# Mutating a helical minibinder against a glycine cleavage system H protein

Target, a probable glycine cleavage system H protein: MKVKDYDVPEDLLYTKDHEWVRLEAEEAVVGITHYAAEMLHDVVFVTLPSLGAKVEAGKAVANVESVKSVSDVFSPLSGVVTSVNQELTQHPELINQDPYGRGWFFRAKLTSLEAERGGLMDPSSYAKLLEELVAQEG

Starting binder, an 89-residue minibinder: SYTRRQIRRVERQIAELEAEKDVYLVELRALRKEWEGADKLAKAGDKEAKARADELEGQMDAVVAEVFKIFAKIRPLEAELKRLEAMLQ

Modelled complex:
């Protein structure tokens, strides 16, 4: 689906801080949304979590740097990092170009999914949040 | 082997470009820190600080343009590296 010109894939879950989650059995893939990438403008650098790091839902786990800003990325779910997207260290622009594909940040094996899933937004709920944000900005 | 030697050469070229990019990122962060101070005063109505913030934005944009030129140099080297690695299986 779309809100204005911003894509909201229907197979993902979301946070109010504009992270997305793709659930894959006991793991999740995490990145930032098309809307977040557009609001950051050109991304020039990213700091990713370490392999094996413990991440906690709602805590900062990565950092994105653009021309005028540095923003934290918060983990949507608790777990242990199993993979990071090393391509982003040399190609941070992939976050802008393909936020839901090649712009992924990390994978984690989940440790508290049942307790934490209810805090995530489905695509319709995230789209409603975006509609409100776009209406206030316009 | 010849292919492995070419891989190492391309890897060194990429590493040198990455080091160049890191120098520009250090410069960008210094400019951004100064810009943040000027922007805060500009938003409070200081017209001289507004002019300084605009000047710093131009300098930051110029540094980012250099970073993107480096990305453009890295892309063909990465494509060549993938081609060479495929020759090894």
């Amino acid at each position: 689906m779309k809100v204005k010109d911003y894509d909201v894939p229907e197979d993902l879950l979301y946070t109010k801080d504009h992270e997305w989650v793709r659930l894959e059995a006991e793991e999740a893939v995490v990145g930032i949304t098309h809307y977040a990438a557009e609001m950051l403008h050109d991304v020039v650098f990213v700091t990713l979590p370490s392999l094996g790091a413990k991440v906690e839902a709602g805590k900062a786990v990565a950092n994105v740097e653009s021309v005028k800003s540095v923003s934290d990325v918060f983990s949507p779910l608790s777990g242990v990092v199993t993979s990071v997207n090393q391509e982003l260290t040399q190609h941070p622009e992939l976050i802008n170009q393909d936020p839901y594909g090649r712009g992924w940040f990390f994978r984690a094996k989940l440790t508290s999914l049942e307790a934490e899933r209810g805090g995530l937004m489905d695509p319709s709920s995230y789209a409603k949040l975006l509609e409100e944000l776009v209406a206030q900005e316009g | 082997s010849y292919t492995r030697r070419q891989i190492r050469r391309v890897e060194r070229q990429i590493a040198e470009l990455e080091a160049e990019k890191d120098v520009y990122l250090v410069e960008l962060r210094a400019l951004r820190k100064e810009w943040e101070g000027a922007d805060k005063l500009a938003k409070a109505g200081d017209k001289e600080a507004k002019a300084r913030a605009d000047e710093l934005e131009g300098q930051m944009d110029a540094v980012v343009a250099e970073v993107f030129k480096i990305f453009a140099k890295i892309r063909p080297l990465e494509a060549e590296l993938k081609r060479l690695e495929a020759m090894l299986q």

The binder lays two helices across the target. The site includes strand residues V44 and F45, a strand-and-loop stretch from E65 to V70, and a mostly helical patch from T89 to E93. All structures and outcomes here are computational predictions, and none comes from an assay.

Each mutant is made from the running best, initially the starting binder, and compared with it. Mutated positions always belong to the binder.

## R to K at position 29, F to W at 71, I to T at 74

R29, on the first helix, forms a salt bridge with target E65. On the second helix, F71 rests against target Q90 and P92, and I74 has no lasting contact. Is predicted binding enhanced in this mutant?

Result: No, it is greatly diminished. The mutant cannot be placed reliably on the target. Tryptophan may be too bulky beside target P92, but the three mutations cannot be judged separately.

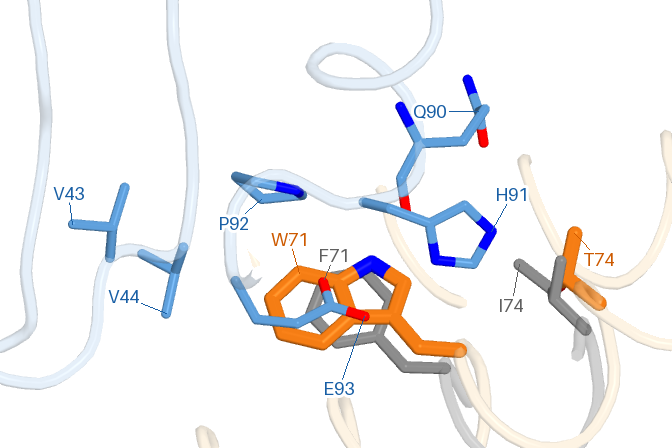
F to W at 71 and I to T at 74 near target V44, Q90 and P92, with old side chains gray, new ones orange and target residues blue. These views use one predicted model apiece and draw its polar contacts as dashes; the text goes by what most predictions agree on, which may be fewer bonds.

## E to T at position 18, W to Y at 35, V to F at 64

On the first helix, E18 lies against target Q90 and W35 against target K68. V64, on the second, meets target V44 and V67. Do these mutations make a better predicted binder?

Result: No, a worse one, with an uncertain binding mode. A phenyl ring could crowd the two target valines, though either other mutation may contribute.

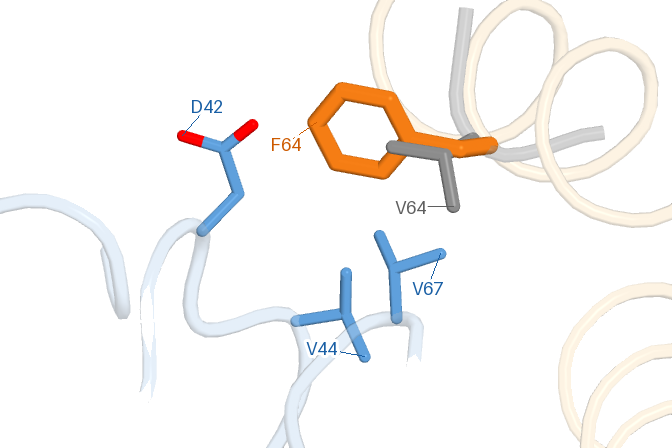
V to F at 64, with target D42, V44 and V67.

## F to I at position 68

Binder F68, on the second helix, only grazes target D42 and V43. If the running best acquires isoleucine here, which way is binding expected to move?

Result: Downward, most likely, and no dependable pose emerges. Such faint contacts do not explain the loss. The ring may fill space or support its neighbours in a way that a shorter, branched side chain cannot.

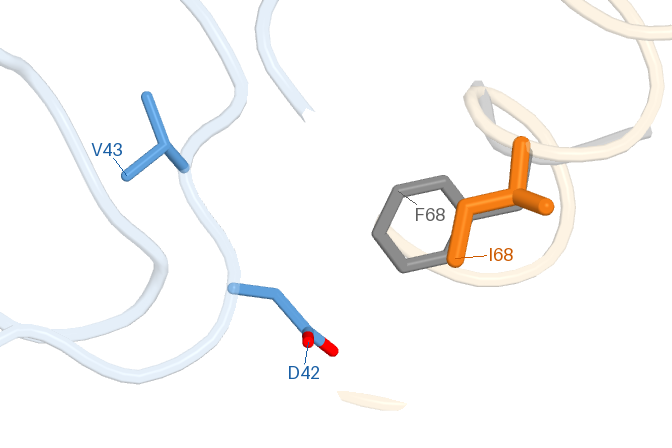
F to I at 68, with target D42 and V43.

## E to Y at position 18, M to W at 60, R to K at 75

E18 touches target Q90. On the second helix, M60 sits against target V67, while R75 lies along target H91 and pairs with target E93. Going by predicted binding, would I regret ordering this mutant?

Result: Probably; predicted binding gets much worse, and the binder's position is unresolved. Two large rings might be hard to accommodate, and lysine offers fewer hydrogen bonds than arginine, but no single cause is isolated.

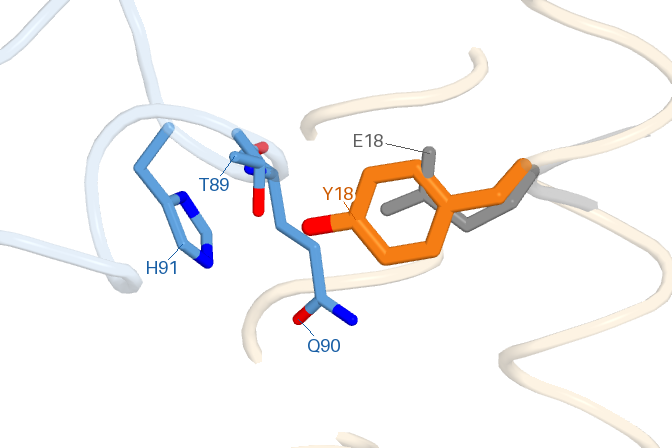
E to Y at 18, with target T89, Q90 and H91.

## L to N at position 25

L25, on the first helix, nestles against target V44 and F45. Predict the effect of asparagine on complex formation.

Result: Complex formation is predicted to be strongly disfavoured, with no clear docking arrangement. A small polar amide is probably a poor substitute for leucine on this hydrophobic surface, where it would shed water for little return.

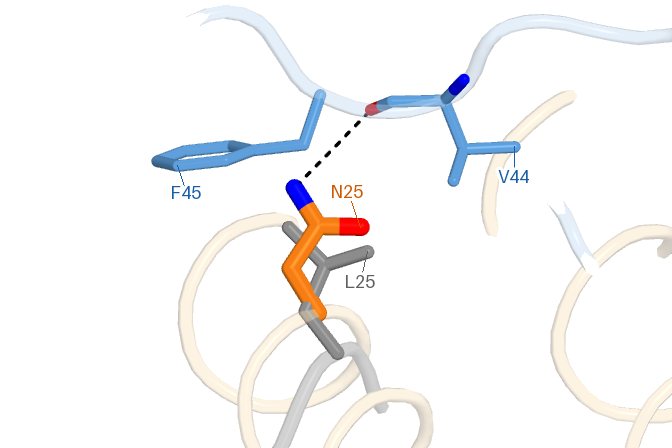
L to N at 25, with target V44 and F45.

## E to K at position 18, F to H at 71, E to Q at 78

E18 and F71 both touch target Q90, and F71 also meets target P92. E78, on the second helix, hydrogen-bonds to target H91. Do these mutations damage the modelled interface?

Result: Yes, predicted binding suffers badly, and no trustworthy pose is found. Histidine's smaller, polar ring may cover the proline poorly, although the two charge changes could matter as much.

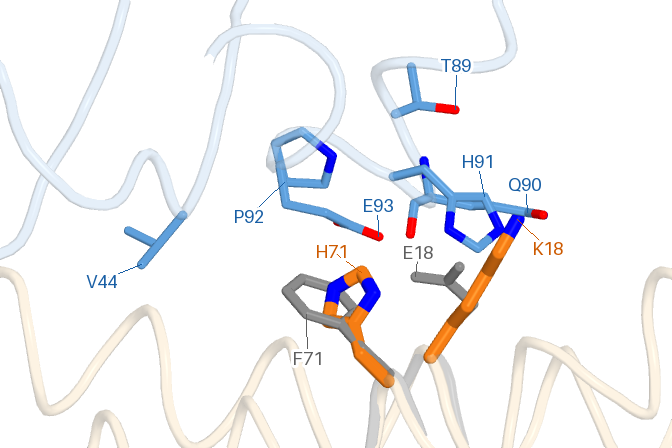
F to H at 71 and E to K at 18, with target V44 and T89 to E93.

## F to Y at position 71

The ring of F71 lies against target Q90 and P92, and tyrosine adds a hydroxyl at its tip. Is predicted binding enhanced?

Result: Yes, greatly, and this mutant becomes the running best. Y71 keeps both contacts and hydrogen-bonds to the backbone of target V44, while binder F68 gains contact with target P92. The hydroxyl probably fixes the ring between two parts of the site, adding a directional bond without giving up any packing.

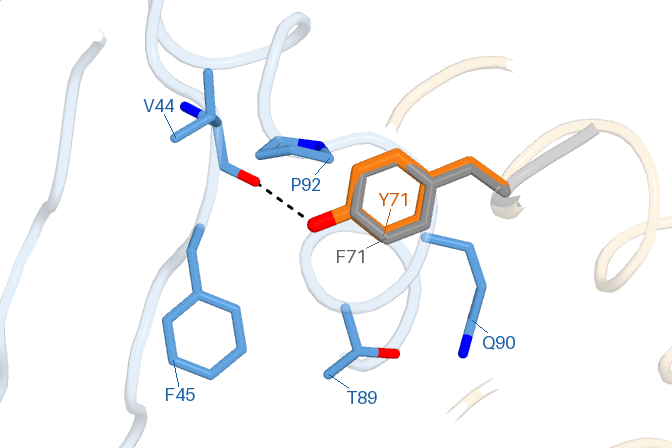
F to Y at 71, with target V44, F45, Q90 and P92.

## R to N at position 29, W to Y at 35, E to Y at 57

R29 pairs with target E65. W35 leans on target K68, which also forms a salt bridge with E57 on the binder's second helix. Do these mutations make a better predicted binder?

Result: No, a worse one. N29 only brushes target V70, Y35 has no stable contact, and binder M60 loses target K68. Y57 hydrogen-bonds to target H41 and meets target V67, but this apparently cannot repay the loss of both salt bridges and the packing around the lysine.

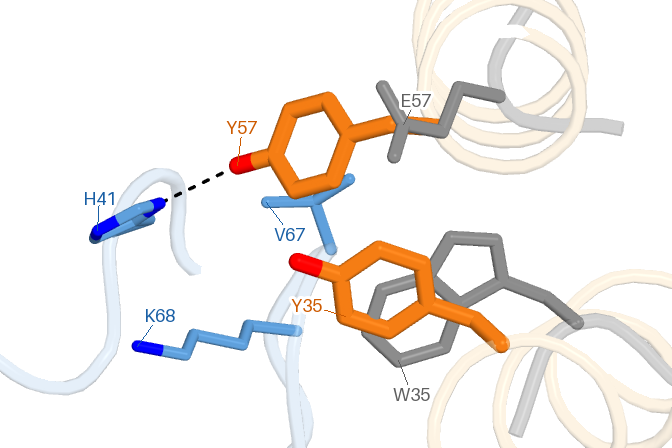
E to Y at 57 and W to Y at 35, with target H41, V67 and K68.

## R to L at position 32, E to R at 36, Y to V at 71

R32, on the first helix, touches target E65, K68 and S69, forms a salt bridge with that glutamate, and hydrogen-bonds to the backbone of target S66 and V67. Nearby E36 skims target K68. Y71 bonds to the target V44 backbone and rests on target Q90 and P92. Which way would these mutations move predicted binding?

Result: Sharply downward, most likely, with no credible pose. Neither leucine nor valine can make the side-chain hydrogen bonds of the residue it replaces, and R36 might repel target K68. Their shares of the loss are unknown.

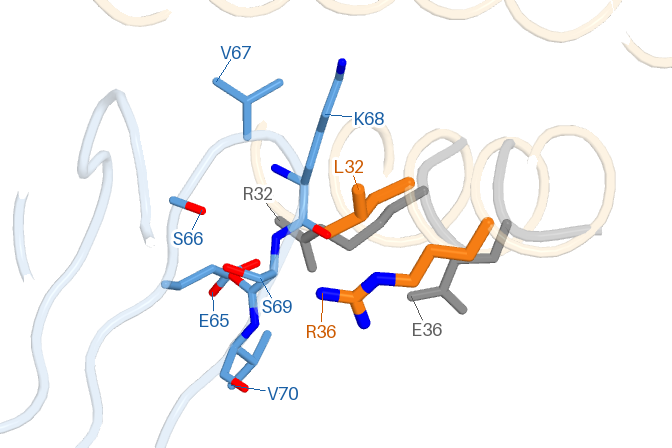
R to L at 32 and E to R at 36, with target E65 to V70.

## R to W at position 32

R32 ties target E65 to the binder while bonding to the backbone of target S66 and V67. Would I regret ordering tryptophan here, as far as predicted binding goes?

Result: Probably; predicted binding gets much worse, and the pose is indeterminate. Tryptophan is rigid and uncharged, with a single side-chain hydrogen-bond donor, so it probably cannot serve an acid and a stretch of backbone together.

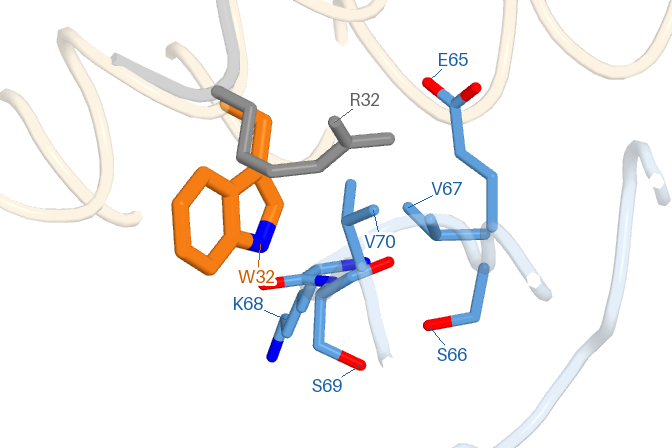
R to W at 32, with target E65 to V70.

## R to V at position 29, E to S at 57, Y to I at 71

R29 and E57 form salt bridges with target E65 and K68, respectively. Y71 spans the target V44 backbone and target Q90 and P92. Predict the effect on complex formation.

Result: It is predicted to be strongly disfavoured, and the binder finds no convincing placement. The replacements can supply neither the salt bridges nor the tyrosine's hydrogen bond, so several losses may add up.

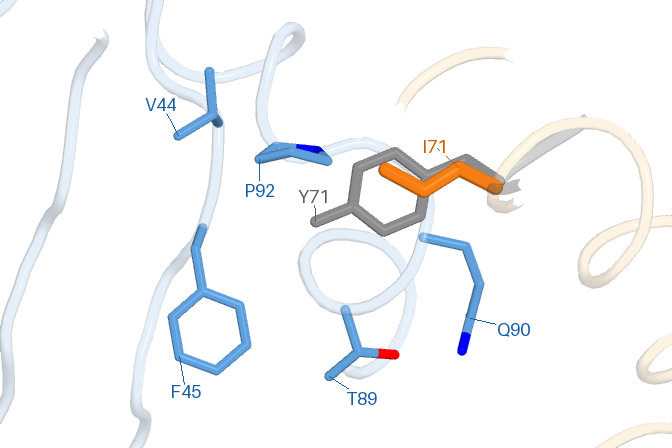
Y to I at 71, with target V44, F45, Q90 and P92.

## E to Q at position 36, V to A at 64, E to A at 78

In the running best, E36 grazes target K68 and E78 grazes target Q90, while V64 presses on target V44 and V67. Do these mutations damage the modelled interface?

Result: No, they likely benefit binding, and all three enter the running best. Q36 and A78 remain marginal contacts, and A64 touches the two valines only lightly. No new contact explains the gain. Alanine at 64 may ease crowding, or losing two acids may suit this acidic target.

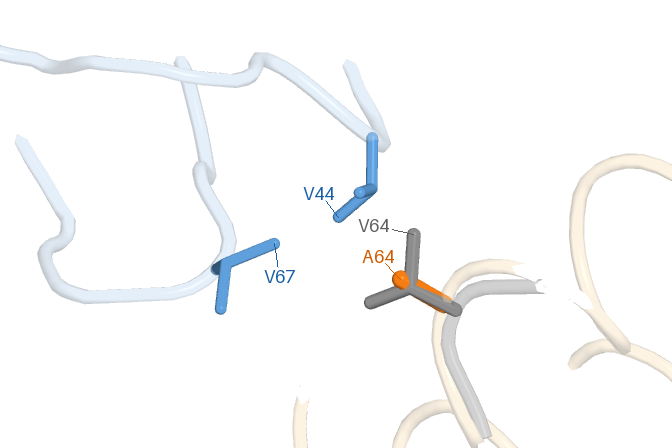
V to A at 64, with target V44 and V67.

## K to R at position 21, V to I at 67, K to N at 82

K21, on the first helix, now just reaches target F45. On the second, binder V67 brushes target V44, and K82 makes no regular contact. Is predicted binding enhanced?

Result: Yes, and all three mutations are carried forward in the running best. R21 settles against target F45, while I67 and N82 make no more contact than their predecessors. Arginine's flat, charged end suits an aromatic ring, making it a plausible but unproven source of the gain.

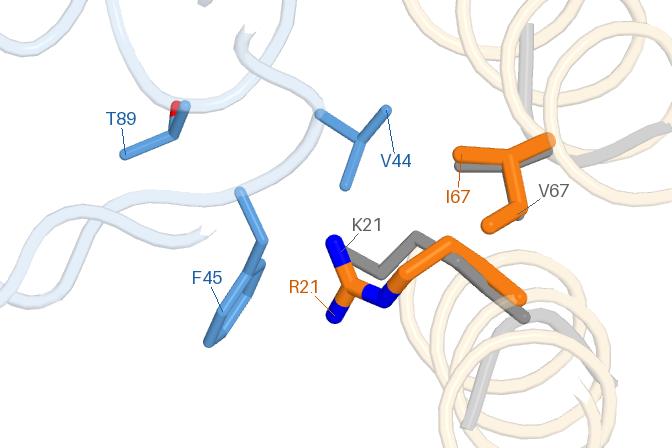
K to R at 21 and V to I at 67, with target V44, F45 and T89.

## L to F at position 25

In the running best, L25 sits against target F45, as does binder R21. Does phenylalanine make a better predicted binder?

Result: No, a worse one. F25 reaches target V44, F45 and E65, but R21 loses its hold on target F45. The larger ring seems to displace a neighbour, so touching more of the target need not mean fitting better.

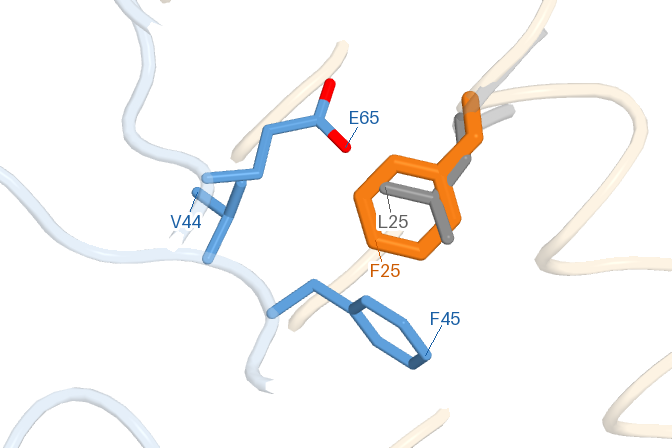
L to F at 25, with target V44, F45 and E65.

## R to L at position 32

R32 retains its salt bridge to target E65 and its bonds to the backbone of target S66 and V67. If the running best acquires leucine here, where is binding expected to go?

Result: Steeply downward, most likely. L32 touches target K68 and S69 but makes none of those polar bonds. Binder I67 gains packing on target V44, while binder R29, F68 and I74 lose packing on target E65, P92 and Q90, respectively. Such distant changes suggest that R32 helps position the whole binder.

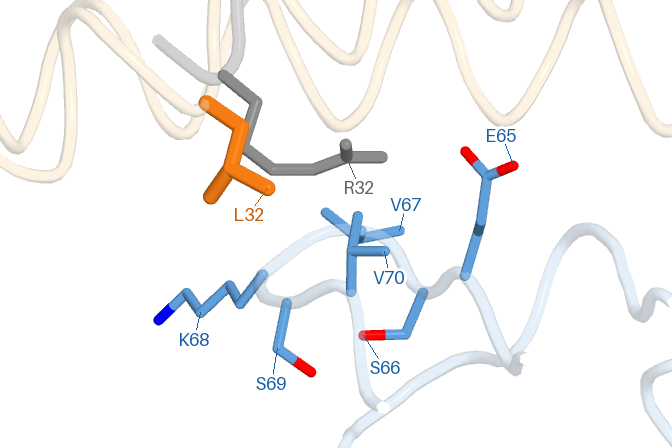
R to L at 32, with target E65 to V70.

## L to H at position 25, I to V at 67, A to E at 78

L25 contacts target F45, while binder I67 and A78 only skim target V44 and Q90, respectively. The last two mutations restore starting residues. Judging by predicted binding, would I regret this order?

Result: Probably; predicted binding gets worse. H25 keeps target F45 and hydrogen-bonds to target E65, binder V67 meets target V44 and F45, and E78 stays peripheral. Binder L28 gains target F45. R32 gains target V70 but loses target S69, and both R29 and R32 lose packing on target E65. Histidine may compete with them for that glutamate, though the reversions could also contribute.

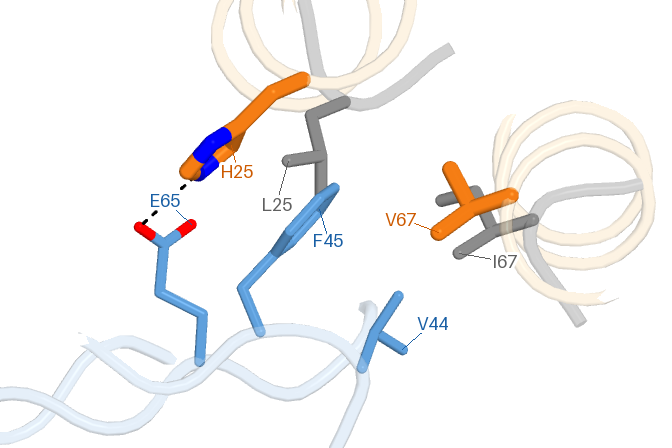
L to H at 25 and I to V at 67, with target V44, F45 and E65.

## E to Q at position 57

E57 lies against target K68 and forms a salt bridge with it. Predict the effect of glutamine on complex formation.

Result: It is predicted to be essentially unaffected, and the running best stands. Q57 hydrogen-bonds to the lysine, although binder M60 loses contact with it. A neutral polar partner appears sufficient here.

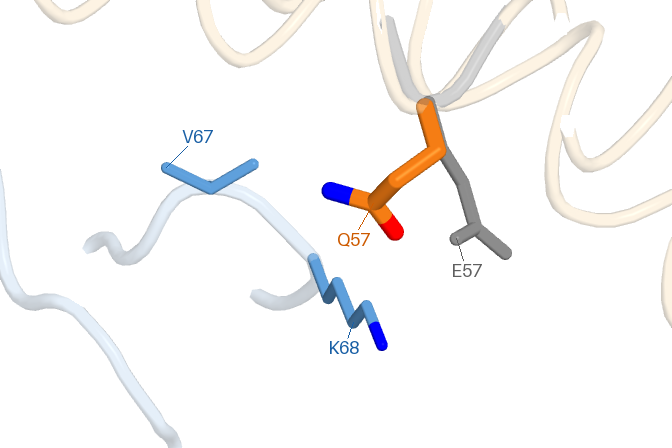
E to Q at 57, with target V67 and K68.

## R to W at position 32

This mutation is now made in a running best that has gained Q36, A64, A78, R21, I67 and N82. R32 still bonds to target E65 and the backbone of target S66 and V67. Does tryptophan damage this modelled interface?

Result: Yes, predicted binding suffers severely. W32 lies against target K68 and S69 without the salt bridge or backbone bonds, and binder R29 loses packing on target E65. As with leucine, nonpolar contact apparently cannot replace arginine's polar network.

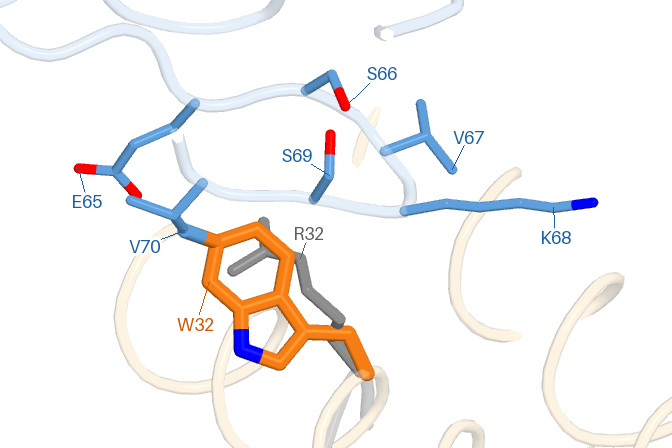
R to W at 32, with target E65 to V70.

## The best design and what this target wants

The best design overall carries R21, Q36, A64, I67, Y71, A78 and N82: SYTRRQIRRVERQIAELEAERDVYLVELRALRKEWQGADKLAKAGDKEAKARADELEGQMDAVAAEIFKIYAKIRPLAAELNRLEAMLQ

It is predicted to bind far better than the starting binder, and its interface is modelled with confidence.

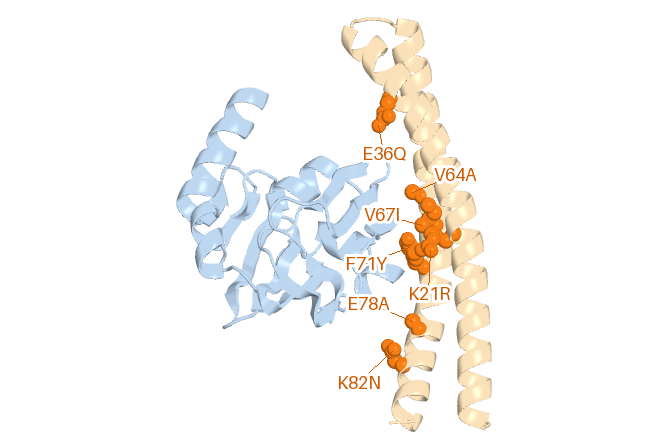
The whole final complex, with the target pale blue, the binder pale orange and side chains that differ from the start as orange spheres.

The predictions most clearly favor arginine at binder position 32, engaging target E65 and the adjoining backbone, and tyrosine at 71, linking the target V44 backbone with target Q90 and P92. They also favor leucine at 25, against target F45. Phenylalanine at 68 outperforms isoleucine in the starting binder and lies against target V44, P92 and E93 in the best design.

Around these, the favored design keeps R29 paired with target E65 and R75 with target E93. Binder L28 and M60 cover target V67, W35 and M60 flank target K68, and I74 meets target Q90. Either glutamate or glutamine serves at 57. Arginine at 21 and alanine at 64 look useful, but each arrives with other mutations.

The predictions argue against leucine or tryptophan at 32 and against a polar or bulkier residue at 25. Tryptophan, histidine, valine and isoleucine at 71 all appear in much poorer predicted binders, though never as the only mutation.